The target is a LuxR C-terminal-related transcriptional regulator from Bacillota, possibly a single domain of it: MHLTDSKEGDHLNDSKNFHQQSVLTKREREVFTILLQDKTTKEIAEELFISEKTVRNHISNVIQKLGVKGRAQAVIELVRMGELSL

The starting binder is a 122-residue nanobody: EVQLVESGGGLVQAGGSLRLFCAASGFTISTYLVAWLRQAPGKRREWVAMINPLGGTFYADSVKDRFTISRDNAKNTVSLQMNSLKPEDTAIYFCAAYRPAGSVSEPGKLHWGQGTQVTVSS

Co-folded model of the target and the binder:
């Protein structure tokens, strides 16, 4: 496996048995994991080598996918589902 | 200058009750998501109860109907009433207060207390 970022568009490793029914994409999980730290959106973007707009889009997509009203409520729901740990 | 302090832990017999308190100083607790979590020896820390700024409450299945989280804005505290305690509730209980990152440059904040021990004897 080369790596890292895996591949463009999709990550490919032996993930067929890994996180098969996760509500979060890999990037969404990375964003929300760092969101729990004392970090700005800019710092999250820098850590993940993506734009701040892309970070915001990931957050919005999760909020919409969960049907909640904001970031705190998304964190609550992800913690309840076992997708995120405080 | 910012601090969360848990109190109210102790030793109690199975079937008994205990009330934990989480006191905030240096910030207004009612504007944060506040969670109680617990960690038993050799296990991962797990969430127990949460209260959001609007007052909505959430409970893990293992404590639902036995534990009640509440907030006292005048005292800047959150509490956890624990009833019908079982030996498996034995753990260090932590309070955490979380406010997510806001707009583009506003950082999130996550504050932790140091924990209070709850021991339930059989």
């Amino acid at each position: 496996m080369h790596l890292t970022d895996s591949k463009e568009g999709d990550h490919l490793n032996d993930s067929k048995n890994f996180h098969q029914q996760s509500v979060l994409t890999k990037r969404e999980r990375e964003v929300f994991t760092i969101l729990l730290q004392d970090k700005t959106t800019k710092e999250i973007a820098e850590e993940l080598f993506i734009s701040e707009k892309t970070v915001r889009n990931h957050i919005s997509n999760v909020i919409q996918k969960l049907g909640v009203k904001g970031r705190a409520q998304a964190v609550i729901e992800l913690v309840r589902m076992g997708e995120l740990s405080l | 200058e910012v601090q969360l302090v848990e109190s109210g832990g102790g030793l109690v017999q199975a079937g008994g009750s205990l009330r934990l308190f989480c006191a905030a100083s240096g910030f207004t607790i009612s504007t944060y998501l506040v969670a109680w979590l617990r960690q038993a020896p050799g296990k991962r820390r797990e969430w127990v109860a949460m209260i959001n700024p609007l007052g909505g409450t959430f409970y893990a299945d293992s404590v639902k109907d036995r534990f009640t989280i509440s907030r006292d804005n005048a005292k800047n505290t959150v509490s956890l009433q624990m009833n019908s305690l079982k030996p498996e509730d034995t753990a260090i209980y932590f309070c955490a207060a979380y406010r997510p990152a806001g707009s583009v440059s506003e950082p999130g904040k996550l504050h932790w207390g140091q924990g209070t021990q709850v021991t339930v004897s059989s």

Residues are numbered sequentially along each chain, not by an antibody scheme. All structures and binding effects here are computed rather than measured.

The site has a largely hydrophobic, helical part, where target I76, V79 and R80 meet binder L33, W47, M50 and F58. The binder's CDR3 covers target L35, L36, R71, A72 and V75, and its backbone hydrogen-bonds along target D38 to T41. Binder framework residues R45 and W112 reach target L86.

Each mutant is compared with the parent sequence, the best design up to that point. Changes carry forward only when they improve on it.

## Mutant 1: N52I and K109N

The N52I, K109N variant is predicted to have much lower affinity for the target. In the parent sequence, N52 in CDR2 only grazes target I76, and K109 in CDR3 grazes target D38. The mutant cannot be placed reliably, and such light contacts do not explain the loss.

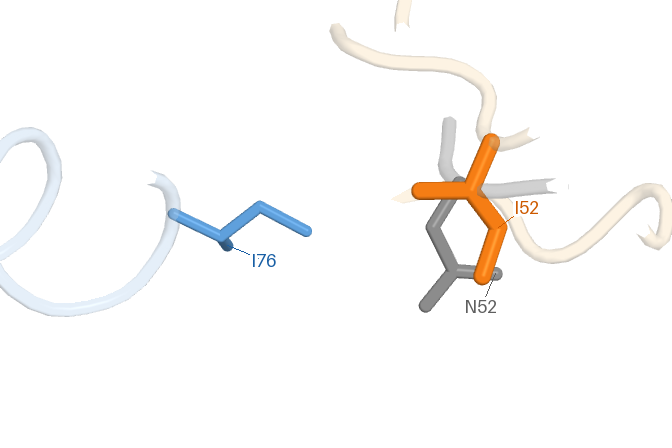
N52I is shown near target I76, with the old side chain gray, the new one orange and the target blue. Throughout, dashed lines are the polar contacts of just the one model drawn; the text counts only contacts that most of the models share.

## Mutant 2: G108H

G108H is expected to weaken the complex greatly. Binder G108, in CDR3, forms a backbone-to-backbone hydrogen bond with target K39. No dependable pose emerges with histidine, plausibly because such a close approach leaves little room for a side chain.

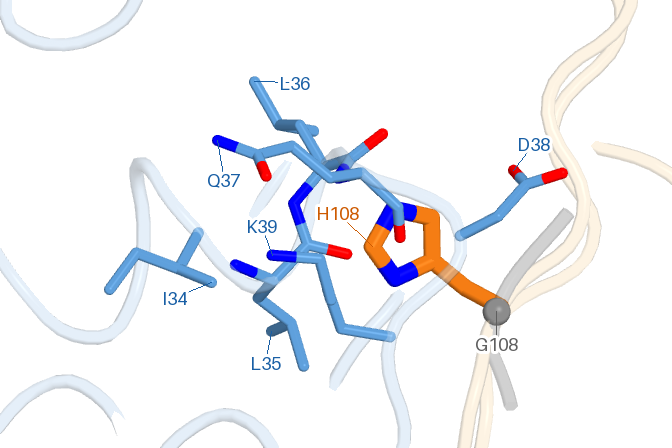
G108H is overlaid on the parent pose beside target I34 to K39.

## Mutant 3: Y98R

Introducing Y98R sharply decreases predicted affinity. Binder Y98, in CDR3, lies against target L36 and V75 and hydrogen-bonds to the backbone of L35. Arginine's placement is uncertain, but its charge probably suits this nonpolar patch poorly.

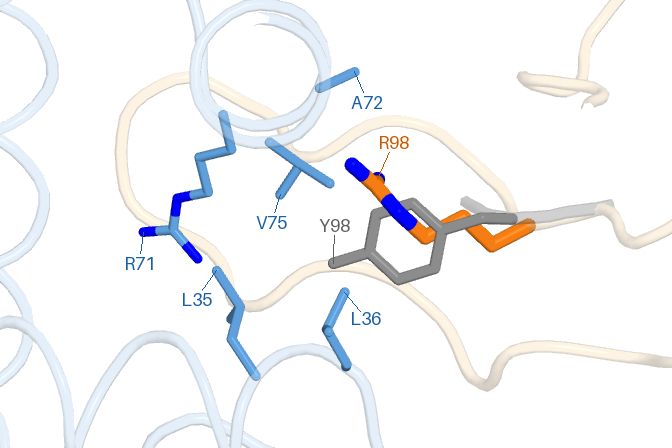
Y98R is overlaid on the parent pose among target L35, L36, R71, A72 and V75.

## Mutant 4: Y98E and P100R

Y98E with P100R is modelled as a strongly affinity-reducing pair, with no settled pose. The binder loses both the ring against target L36 and V75 and the CDR3 proline against target R71 and A72. Burying glutamate or bringing arginine near R71 could each be costly.

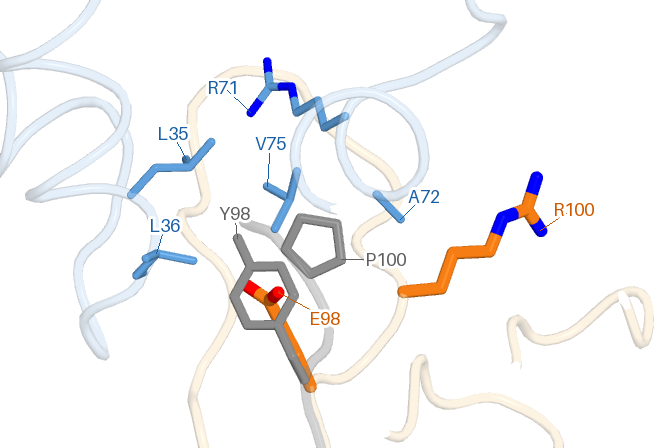
Y98E and P100R are overlaid on the parent pose near target L36, R71, A72 and V75.

## Mutant 5: M50I and F58E

Together, M50I and F58E are expected to give a far weaker complex. Both CDR2 residues originally rest on target I76 and R80, and M50 also reaches V79. The new contacts are unresolved. A branched residue at 50 or a charge at 58 might disrupt this hydrophobic cover.

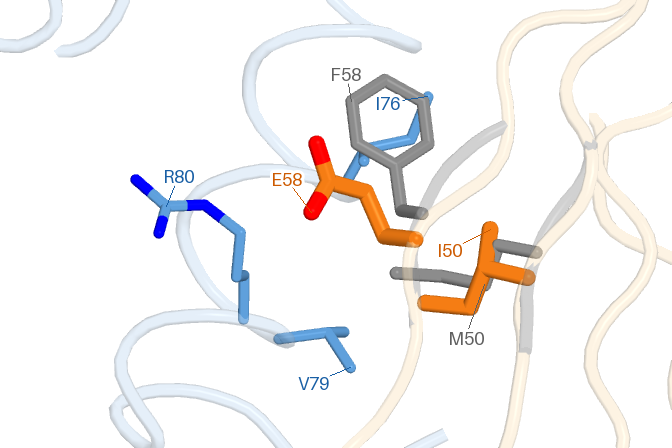
M50I and F58E are shown with target I76, V79 and R80.

## Mutant 6: K109E and L110W

Introducing K109E and L110W into CDR3 greatly lowers computed affinity and leaves the pose uncertain. In the parent sequence, K109 brushes target D38 and the L110 backbone hydrogen-bonds to it. Glutamate may repel that aspartate, or the bulky tryptophan may displace the backbone.

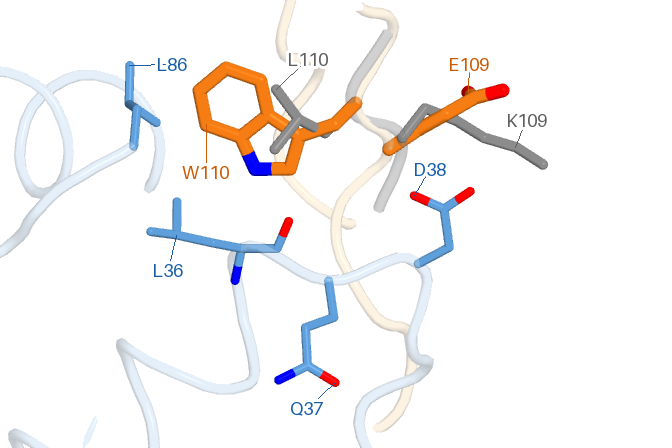
K109E and L110W are overlaid on the parent pose near target L36, Q37, D38 and L86.

## Mutant 7: Y98A

Y98A is predicted to be a strongly affinity-reducing change, and it yields no reliable pose. Alanine adds neither charge nor bulk, so the likely cause is simple loss: no ring for target L36 and V75, and no hydroxyl to offer the L35 backbone.

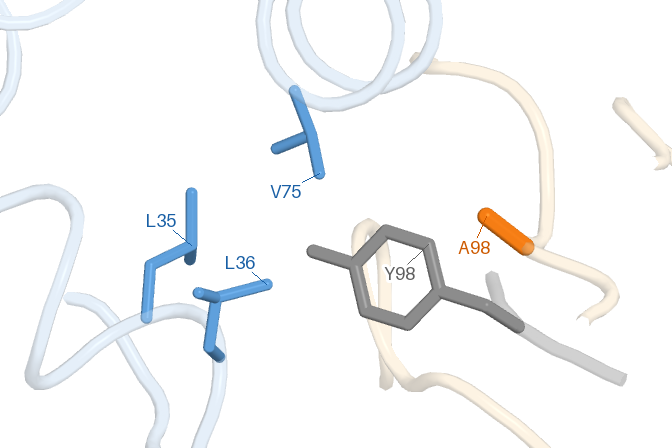
Y98A is shown with target L35, L36 and V75.

## Mutant 8: F58D

F58D is expected to weaken the complex severely. An acid near target R80 might look attractive, but no convincing pose results. The binder's phenylalanine lies against both I76 and R80, and a short, charged aspartate probably cannot replace that broad surface.

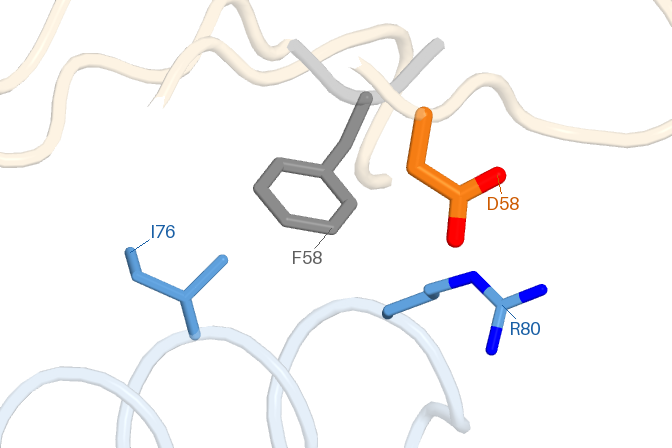
F58D is shown with target I76 and R80.

## Mutant 9: Y98L and G108N

Introducing Y98L and G108N decreases predicted affinity steeply, and the mutant's contacts cannot be assigned. Leucine remains hydrophobic, but its side chain cannot hydrogen-bond to target L35. Asparagine may crowd the backbone pairing with target K39. Either change could be responsible.

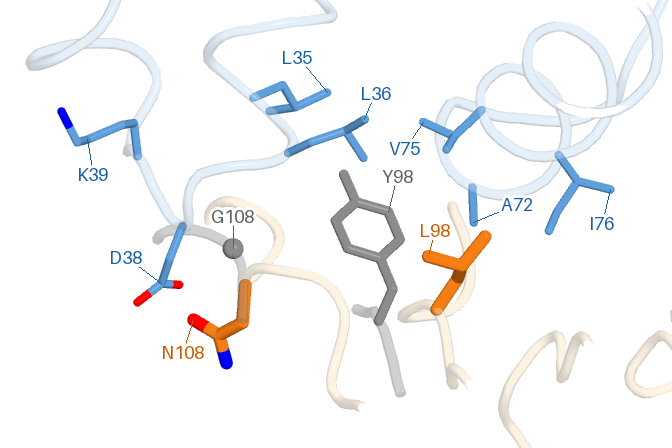
Y98L and G108N are shown with target residues including L35, L36, K39 and V75.

## Mutant 10: M50W and A101Q

The M50W, A101Q variant is computed to bind far more weakly, without a trustworthy pose. Binder M50 fits against target I76, V79 and R80, while the backbone of A101 in CDR3 bonds to target R71. Both replacements are larger, so crowding at either position is plausible.

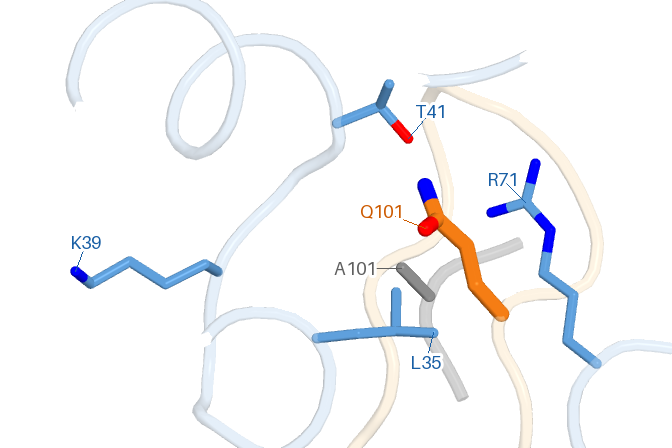
A101Q is overlaid on the parent pose near target L35, K39, T41 and R71.

## Mutant 11: F58W

F58W is expected to weaken the complex, though less severely than F58D. Tryptophan retains an aromatic face to offer target I76 and R80, but its placement is uncertain. The larger ring system may fit less well than a single ring.

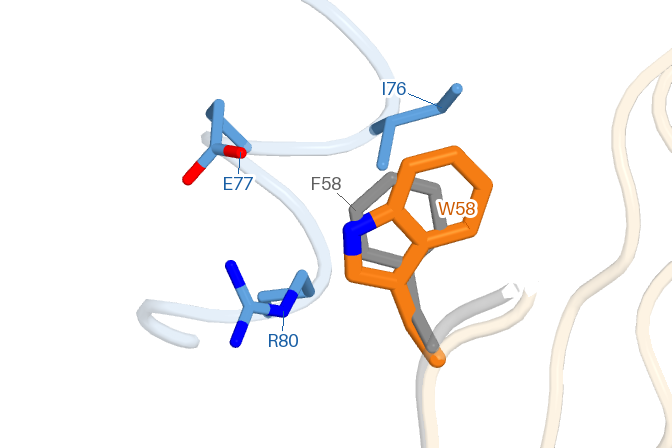
F58W is shown with target I76, E77 and R80.

## Mutant 12: Y98F and G108R

Introducing Y98F and G108R greatly decreases modelled affinity, leaving no clear pose. Phenylalanine lacks the hydroxyl that presumably bonds to target L35, and arginine adds bulk where the binder's backbone meets target K39. The pair does not reveal what the hydroxyl alone is worth.

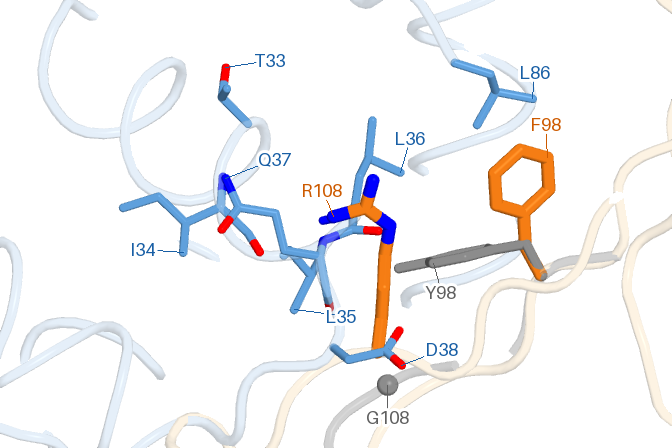
Y98F and G108R are overlaid on the parent pose near target T33 to D38 and L86.

## Mutant 13: S103R

S103R is predicted to be a strongly affinity-reducing change. Binder S103, in CDR3, only skims target T41, and the mutant has no reliable placement. The contacts do not explain the result, though arginine might disturb the loop's shape.

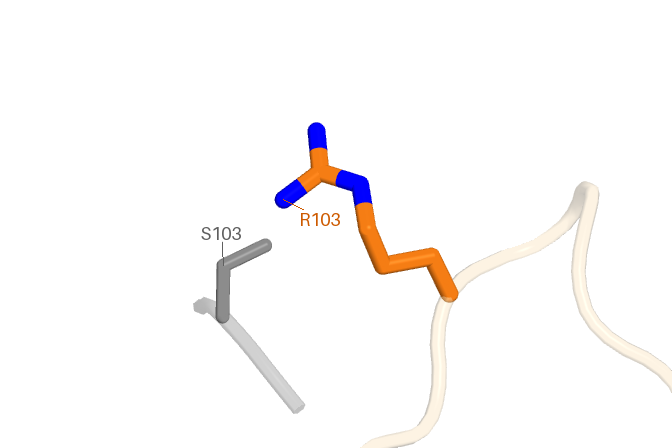
S103R is overlaid on the parent pose, with no target residue close enough to draw.

## Mutant 14: P53A and F58Y

P53A with F58Y is expected to strengthen the complex, and this mutant becomes the parent sequence. Binder Y58 keeps the ring contacts with target I76 and R80 and adds a hydrogen bond to target Q73. Position 53, also in CDR2, makes no consistent target contact as proline or alanine.

The new hydroxyl is the most visible explanation, since it supplies a polar partner while preserving the ring shape that aspartate, glutamate and tryptophan all give up. Neither change is tested alone, however, and P53A could contribute through loop flexibility.

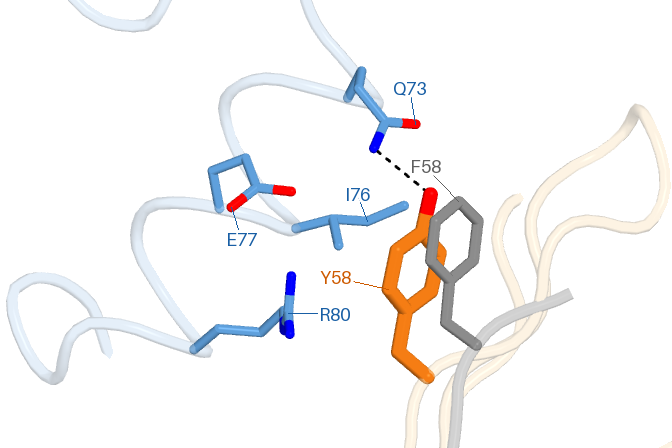
F58Y is shown with target Q73, I76, E77 and R80.

## Mutant 15: L33K

Introducing L33K into the new parent sequence sharply lowers predicted affinity. Binder L33, in CDR1, makes a hydrophobic contact with target I76. Lysine gives no dependable pose, probably because it brings a charge onto a nonpolar surface that CDR2 also covers.

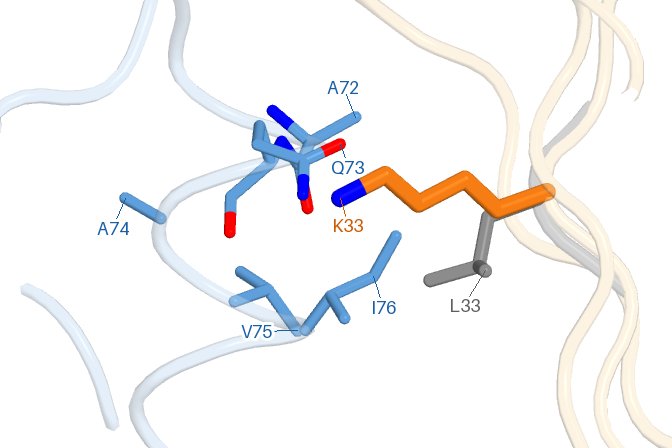
L33K is overlaid on the parent pose beside target A72 to I76.

## Mutant 16: S105L and L110Y

The S105L, L110Y variant is modelled as binding much more weakly, with its contacts unresolved. In the parent CDR3, S105 lightly touches target T40 and the L110 backbone bonds to target D38. As in mutant 6, an aromatic residue at 110 may strain that bond, but both mutants carry a second change.

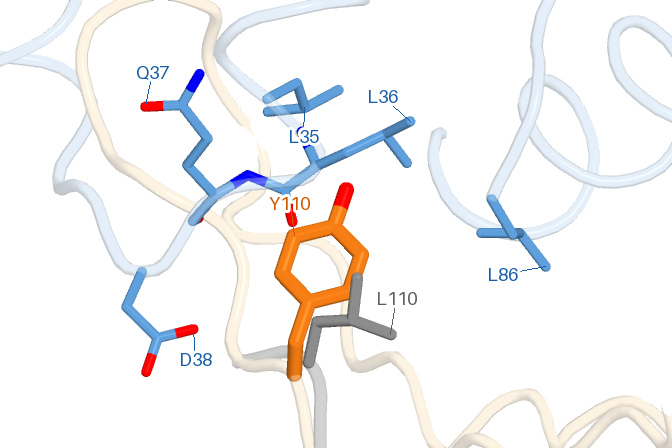
L110Y is overlaid on the parent pose near target L35 to D38 and L86.

## Mutant 17: S103P

S103P is expected to strengthen the complex, and it is carried forward. In the current parent sequence, S103 only grazes target R56 and R71. Proline settles against R71, and its backbone hydrogen-bonds to R56. Its ring restricts backbone rotation and may hold CDR3 in a suitable shape, which the long, flexible arginine of mutant 13 would be unlikely to do.

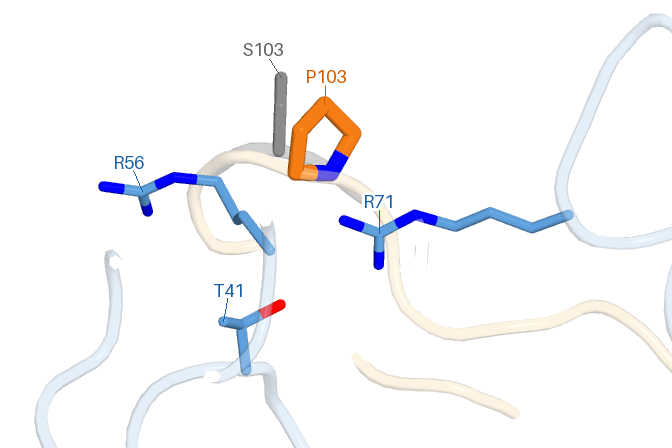
S103P is shown with target T41, R56 and R71.

## The resulting design

The best design carries P53A, F58Y and S103P, has a confidently modelled interface, and is predicted to bind far better than the start: EVQLVESGGGLVQAGGSLRLFCAASGFTISTYLVAWLRQAPGKRREWVAMINALGGTYYADSVKDRFTISRDNAKNTVSLQMNSLKPEDTAIYFCAAYRPAGPVSEPGKLHWGQGTQVTVSS

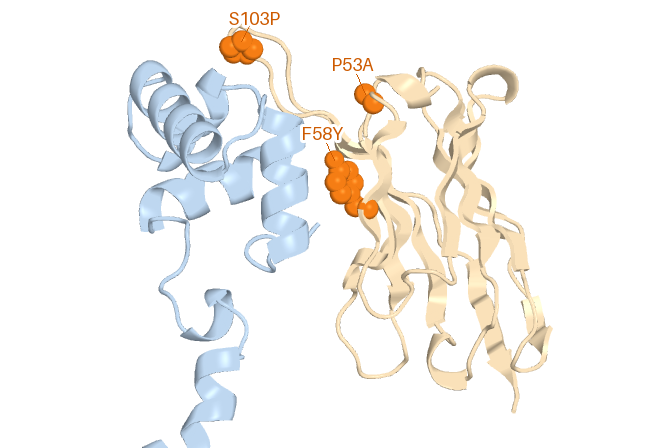
The whole complex is shown with the target pale blue, the binder pale orange and the side chains that differ from the start as orange spheres.

Over target I76, V79 and R80, the predictions favor a hydrophobic cover of binder L33, W47 and M50, plus a single aromatic ring at 58. Tyrosine there joins binder N52 in hydrogen-bonding to target Q73. They also favor tyrosine at binder 98, against target L35, L36 and V75. Binder R45 and W112 hold target L86, though neither is varied here.

Much of CDR3 works through its backbone: binder A101, G102 and P103 bond to the target's T41, R56 and R71 cluster, G108 to K39, and L110 to D38. Here the predictions favor proline at 103 and glycine at 108. They disfavor charges at binder 33, 58 and 98, loss of the ring at 98, tryptophan at 58 and arginine at 103. Extra bulk at 50, 101 and 110 also looks unfavorable, although that evidence comes only from paired changes.